Target, the transposase InsO family protein from Paracoccaceae (possibly a single domain of it): MVLPDGPNQRWSLDFVSDALTDGRRFRILAVVDDFSRENLVLVADTSLSGHRVARELDKVTAERGMPKTIVSDNVLCAE

Starting antibody Fv: VH: QVQLQQPGAELVKPGASVKLSCKASGYVFTVSIMHWVKQRPGRGLEWIGRIFPYPGQTAYNEKFKSKATLTVDKPSSTAYMALSSLTSADSAVYYCARTDIFEPDENLYWGQGTTLTVSS VL: QAVVTQESALTTSPGETVTLTCRSSTGAVTTSNYANWVQEKPDHLFTGLIGGTSYRIPGVPARFSGSLIGDKAALTITGGQTEDEAIYFCALRYSSTWVFGGGTKLTVL

Computed backbone of the complex, before any changes:
């Protein structure tokens, strides 16, 4: 995929799973602007719900505006 | 519990357009993907396209790019598929189906389908 | 466009194990194709069974499992039941698009 030529063209959304030392699972939501490489969202939670993801996306789009494209391995059973 | 509510039937005339609806509940609409699928007898299932409400991003099967337009209304949690220049080949059952962006195992939930009949 | 191929029909008996396959015209099916399996029962009743190759959707009976076998995606029904008589579709993802197979009619006698 061709890299974007400016900010707010393409954001990468990724989920990273891992475990705490006590065995509990957690996930990290990372949203990165593919042009600037800036971490727009970086949050960790043991229960990263759809409500939480929606709030984080609402927050960052209110601050930065809407990107043209969001890409993710999970975005379509994930893209 | 996820629910996708579609009208049971639509009857339209050739040459017209129609806008099929899919009202979602039981999940966070804006961070899930809505797919549309066509079923004709003897032709199996055809994936038409999908829409991710954030930012309204769509992808289409090339076969349907000039036929179908996918939109959403976020406040009402409703997805729409507009079909244009209808012919008898568009008579089919049309399904909406939802996938999650978080886990592969929270997969497709299907609506009951809308039977579209294109007839004079 | 890729073609996804399934057995047109299979017959099994109650209590037996049956495996349905899903082949891609573009090459071996991998986890990057996110194979999905969907059951159609009479009156256009569609139920998702398996997503992402092997992930059983909540509420789906444990006798249904998904896997990759050789170059194909597979749906295995272990200890099939008469109520499993249905048409089973697979879908494979190619980049941002999906292609359905033609469906396998499973008869349980």

The site combined a helical stretch of the target (G50 to T61), strand residues F15, R27, T69 and I70, and loop residues including M66, V75 and L76. Heavy-chain CDR-H1 lay against the start of the helix, CDR-H2 reached from L57 to I70, and CDR-H3 met F15 and R27. Residues are numbered sequentially along each chain.

Nothing was measured in the laboratory: structures and outcomes alike were computed. Each mutant was made from, and compared with, the best design so far, called the baseline.

## Heavy-chain Y54F, P55S and Q57H with light-chain W98M

In CDR-H2, Y54 packed on target L57 and M66 and hydrogen-bonded to D58. P55 rested on target M66 and I70, while Q57 touched T69 and bonded to the I70 backbone. Light-chain W98 covered target L76.

Predicted affinity was essentially unchanged, and the baseline stayed. F54 lost the hydrogen bonds but reached target T61, H57 bonded to the target K68 backbone, and S55 and M98 made little contact. Gains may have offset losses.

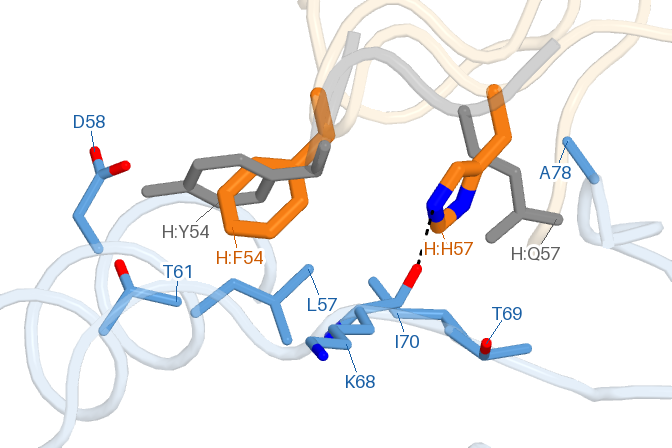
Heavy-chain Y54F and Q57H near target L57, D58, T61 and K68 to I70, with old side chains gray, new ones orange and target residues blue. Each close-up shows one of several predicted models, with close polar atoms joined by dashes; only those that persist from model to model count as bonds in the text.

## Heavy-chain V28T, F52Y and Q57L with light-chain R93G

Heavy-chain V28 lay on target G50 and H51, F52 on I70 and V75, and Q57 bonded to the I70 backbone. Light-chain R93 grazed target D73, L76 and C77.

Predicted affinity was lower, and the mutant was dropped. It could not be placed reliably on the target, and no single mutation could be blamed.

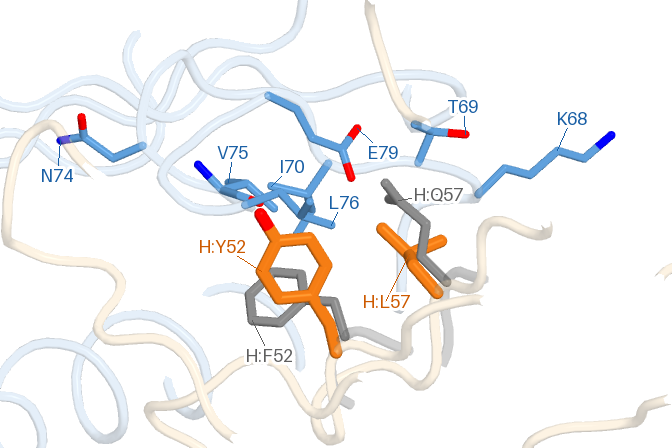
Heavy-chain Q57L and F52Y, laid onto the baseline pose, near target K68 to I70, N74 to L76 and E79.

## Heavy-chain I33E

I33, in CDR-H1, packed against target L76. With glutamate there, predicted affinity fell, so isoleucine stayed. No dependable pose emerged, plausibly because a carboxylate is costly to bury against a leucine.

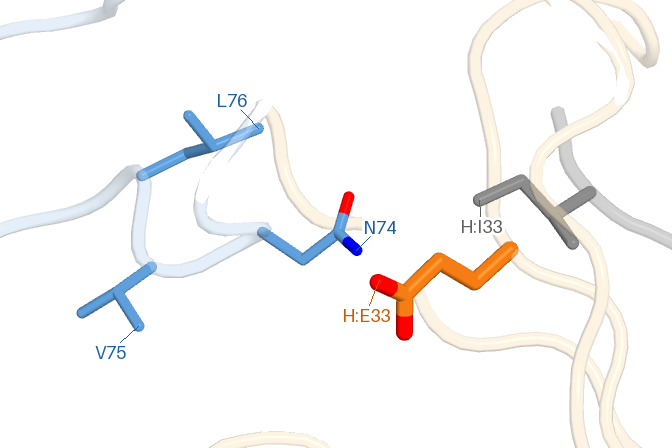
Heavy-chain I33E beside target N74, V75 and L76.

## Heavy-chain V28L

V28 sat on target G50 and H51, at the start of the helix. Leucine gave lower predicted affinity and was set aside. The pose became uncertain; perhaps the longer side chain did not fit so close to the helix.

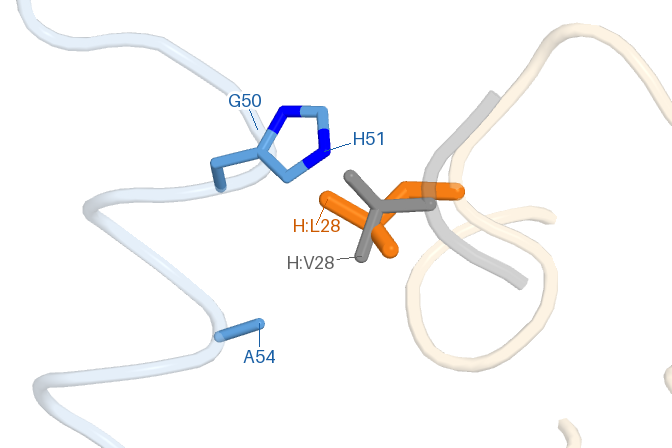
Heavy-chain V28L beside target G50, H51 and A54.

## Heavy-chain F102I

F102, in CDR-H3, packed on target F15, G50 and V53. Predicted affinity was higher with isoleucine, and this mutant became the baseline.

I102 still met target F15 and V53, and its backbone now hydrogen-bonded to R27. Heavy-chain F52 gained contact with target L76, although heavy-chain Y54 lost its bond to the D58 backbone. Removing the rigid ring may have let the loop settle nearer R27.

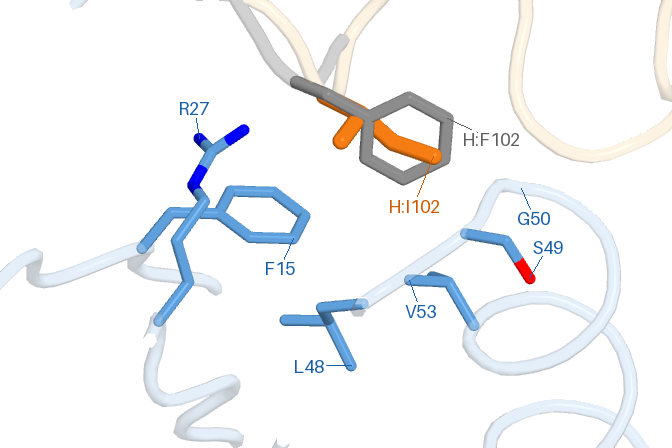
Heavy-chain F102I among target F15, R27, L48 to G50 and V53.

## Heavy-chain P55V

In the new baseline, P55 lay on target M66 and K68. Valine made predicted affinity much higher and was carried forward.

V55 packed on target I70, and neighboring heavy-chain Y54 gained hydrogen bonds to T61 and the backbones of L57 and D58. Replacing proline probably freed CDR-H2 to seat its tyrosine better, while supplying a nonpolar partner for I70.

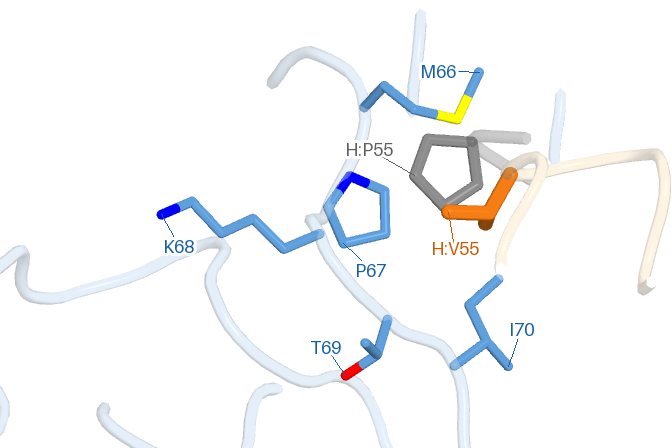
Heavy-chain P55V beside target M66 to I70.

## Heavy-chain P104G

P104, in CDR-H3, only brushed target N74. Glycine left predicted affinity about level, and proline was retained. G104 made no lasting contact, suggesting that this position contributed little.

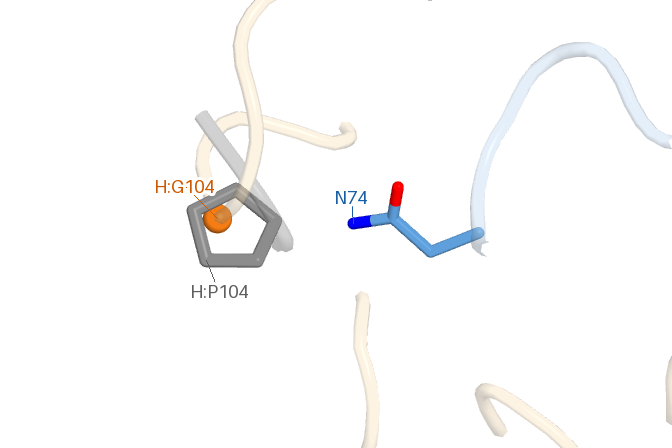
Heavy-chain P104G near target N74.

## Heavy-chain V55L

V55 rested on target I70. Predicted affinity hardly moved with leucine, so the baseline kept valine. L55 spread over target M66, P67, T69 and I70, but the wider contact apparently added nothing to what valine already achieved.

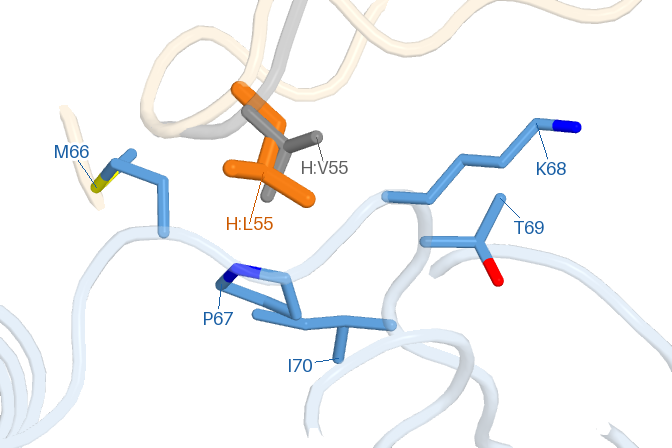
Heavy-chain V55L along target M66 to I70.

## Heavy-chain Q57V and I102F with light-chain R93I and S96V

Heavy-chain Q57 bonded to the target I70 backbone, and I102 packed on F15, S49 and V53. Light-chain R93 now bonded to the backbones of target D73 and N74, while S96 grazed C77.

The combination had lower predicted affinity and was discarded. The pose shifted, and V57 and I93 could not supply the former hydrogen bonds. F102 made broad contact around target F15 and V96 reached L76, but heavy-chain I33 and F52 lost their packing there, F52 also leaving I70. These losses may have outweighed the gains.

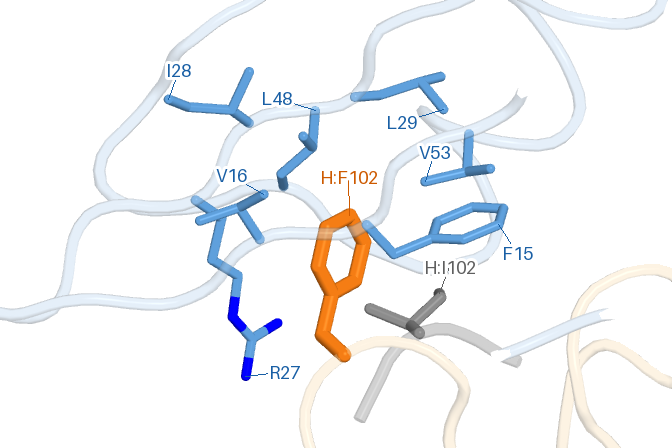
Heavy-chain I102F among target F15, V16, R27 to L29, L48 and V53.

## Heavy-chain F52S

F52 bridged target I70 and L76. Serine brought much lower predicted affinity and was rejected.

S52 held no steady contact, and light-chain R93 lost its bond to the target N74 backbone. A small polar side chain presumably left a gap between the nonpolar residues that the ring had joined.

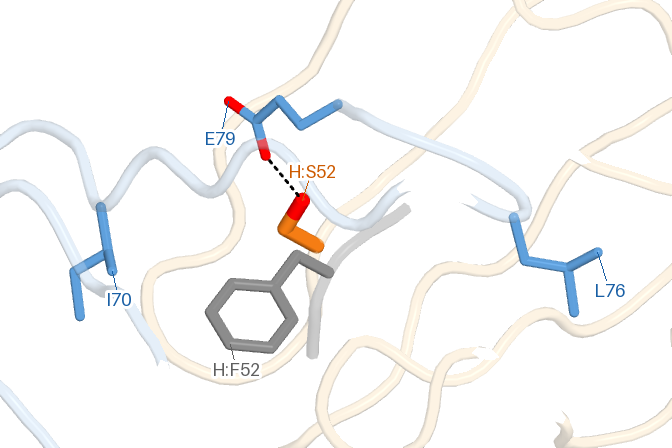
Heavy-chain F52S near target I70, L76 and E79.

## Heavy-chain I33L, I102R and E106Q with light-chain I57S

Heavy-chain I33 packed on target V75 and L76, I102 on F15, S49 and V53, and E106 on V75. Light-chain I57, in CDR-L2, had no stable contact.

Predicted affinity rose, and all four mutations entered the baseline. R102 packed on target F15, S49, G50 and V53, and hydrogen-bonded to the L48 backbone and, through its own backbone, to R27. L33 and Q106 only skimmed the target, and S57 stayed clear.

Arginine's long nonpolar stem and polar tip may suit this mixed surface despite the like charge of target R27. No mutant isolated it, however, so the credit belonged to the set.

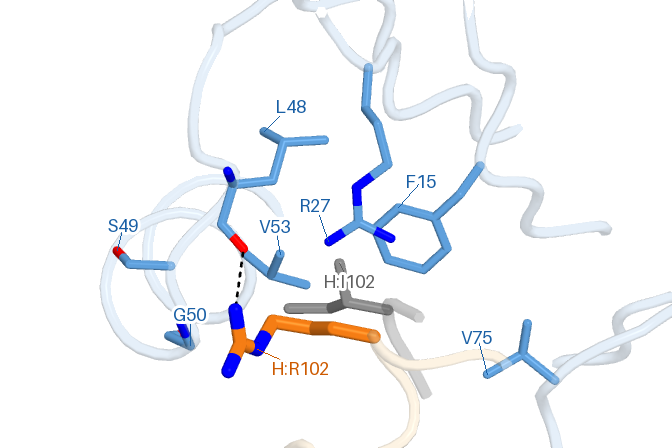
Heavy-chain I102R among target F15, R27, L48 to G50, V53 and V75.

## Heavy-chain F52M, V55Y and Q106V with light-chain R93I

Heavy-chain F52 and V55 both met target I70, with F52 also on L76. Heavy-chain Q106 lightly touched target V75, and light-chain R93 brushed N74 and V75.

Predicted affinity was far lower, leaving the baseline in place. No credible pose was found. Losing the ring at 52 or crowding position 55 could have been responsible, but the effects could not be separated.

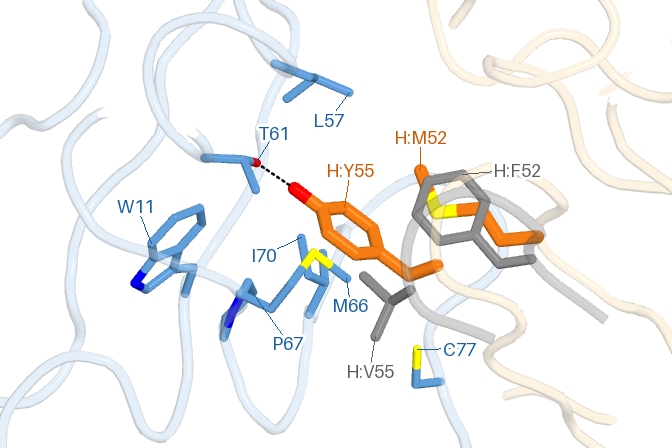
Heavy-chain V55Y and F52M near target W11, L57, T61, M66, P67, I70 and C77.

## Light-chain Y34L

Y34, in CDR-L1, made glancing contact with target N74. Predicted affinity was comparable with leucine, which was not adopted. L34 touched N74 just as lightly, and heavy-chain Q106 settled on target V75. The tyrosine seemed peripheral.

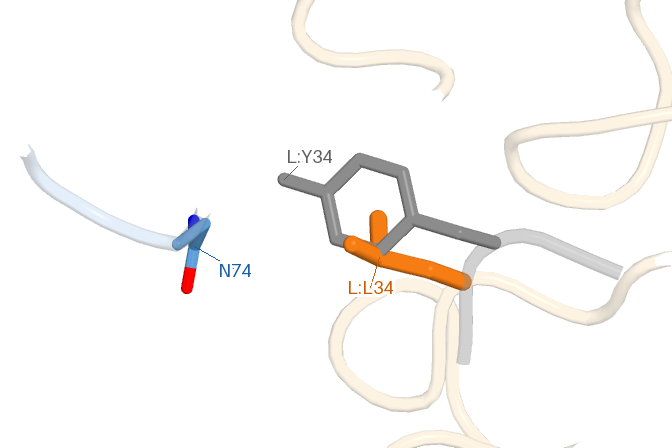
Light-chain Y34L near target N74.

## Heavy-chain Y54W

Y54 packed on target L57, T61 and M66, with hydrogen bonds to D58, T61 and the helix backbone. Tryptophan lowered predicted affinity, so tyrosine remained.

W54 packed on target A54, L57, D58 and M66 but formed none of those bonds. Their loss probably mattered, and the larger ring may also have fitted poorly, since phenylalanine had been tolerated in an earlier combination.

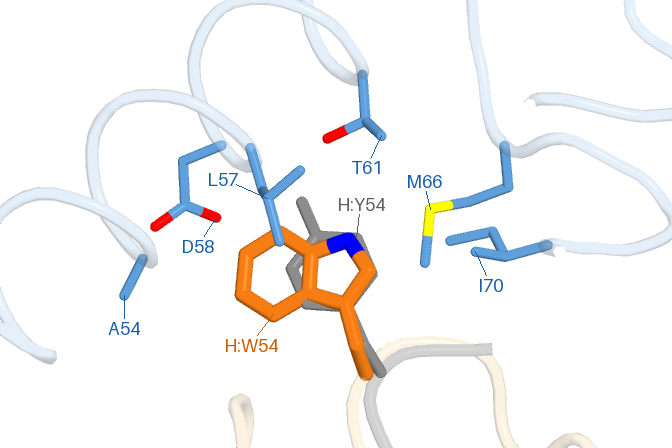
Heavy-chain Y54W against target A54, L57, D58, T61, M66 and I70.

## Heavy-chain T58I

T58, in CDR-H2, scarcely reached target E79. Isoleucine made no real difference to predicted affinity and was not kept. I58 had no persistent contact, so the threonine hydroxyl appeared dispensable.

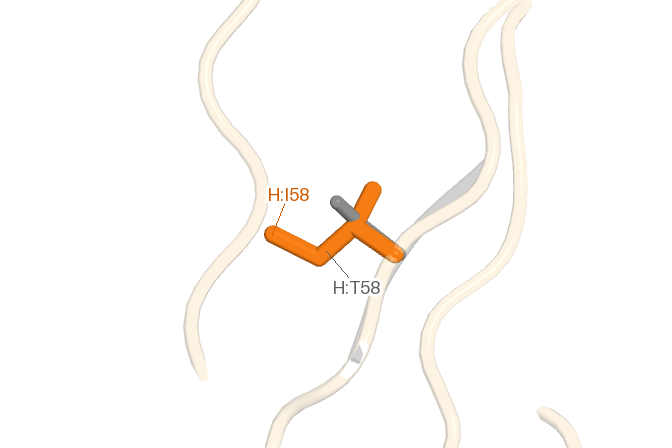
Heavy-chain T58I, with no target residue close enough to be drawn.

## Heavy-chain V31Y

V31, in CDR-H1, nestled against target G50, V53 and A54. Predicted affinity dropped sharply with tyrosine, and valine stayed. The complex could not be modelled with confidence. Glycine and alanine let a partner approach a helix closely, which probably left no room for a large ring.

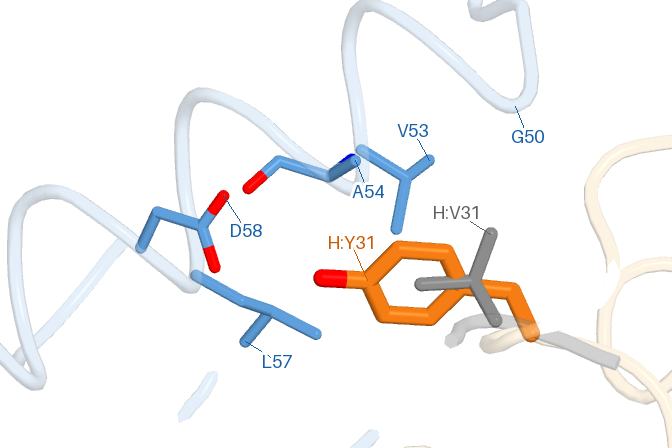
Heavy-chain V31Y against target G50, V53, A54, L57 and D58.

## Heavy-chain T58G

T58 had only its faint contact with target E79. Glycine yielded lower predicted affinity and was not carried forward.

G58 made no steady contact, and adjacent heavy-chain Q57 lost its bond to the target I70 backbone. Because isoleucine had been tolerated, a β-branched residue here may steady the loop, whereas glycine loosens it.

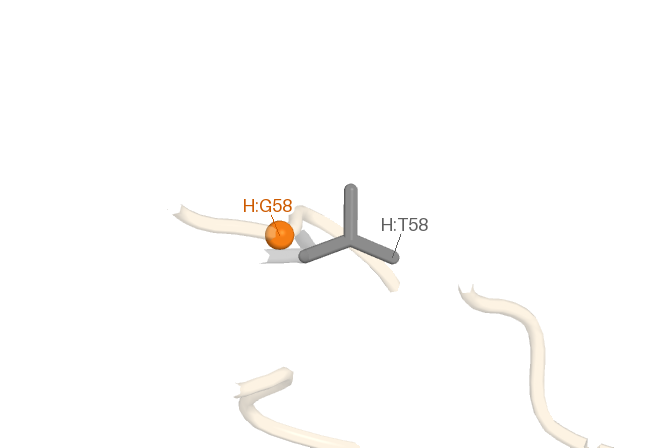
Heavy-chain T58G, with no target residue within drawing range.

## The final design and its site

The best design carried heavy-chain I33L, P55V, F102R and E106Q with light-chain I57S. Its predicted affinity was much higher than that of the start, although the modelled interface was only moderately confident.

Final sequence: VH: QVQLQQPGAELVKPGASVKLSCKASGYVFTVSLMHWVKQRPGRGLEWIGRIFPYVGQTAYNEKFKSKATLTVDKPSSTAYMALSSLTSADSAVYYCARTDIREPDQNLYWGQGTTLTVSS VL: QAVVTQESALTTSPGETVTLTCRSSTGAVTTSNYANWVQEKPDHLFTGLIGGTSYRSPGVPARFSGSLIGDKAALTITGGQTEDEAIYFCALRYSSTWVFGGGTKLTVL

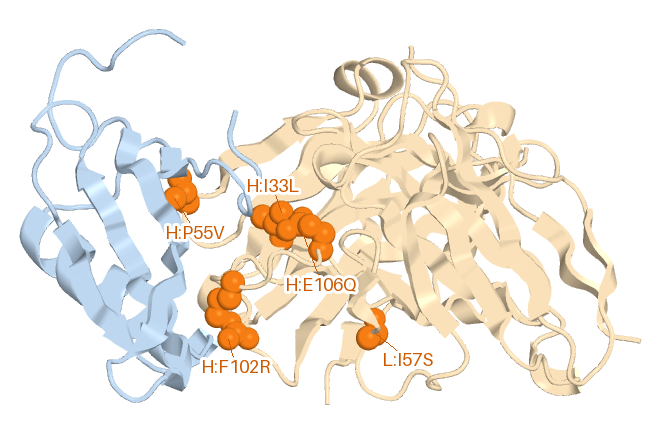
The whole final complex, with the target pale blue, the binder pale orange and side chains that differ from the start as orange spheres.

The predictions favored an interface carried by the heavy chain. Against the target helix at G50 to A54, they favored compact valines at heavy-chain 28 and 31. Target I70 and L76 were best served by phenylalanine at heavy-chain 52, with valine or leucine at 55. Tyrosine at heavy-chain 54 provided both packing and hydrogen bonds around target L57, D58 and T61, while glutamine at 57 bonded to the I70 backbone, apparently supported by a β-branched residue at 58.

Near target F15 and V53, heavy-chain 102 did better as isoleucine than as phenylalanine, and arginine belonged to the best combination. Beside it, heavy-chain I101 packed on target V75 and E103 formed a salt bridge with R27, though neither was varied.

The predictions argued against larger side chains at heavy-chain 28 and 31, glutamate at 33, serine at 52, tryptophan at 54, proline at 55 and glycine at 58.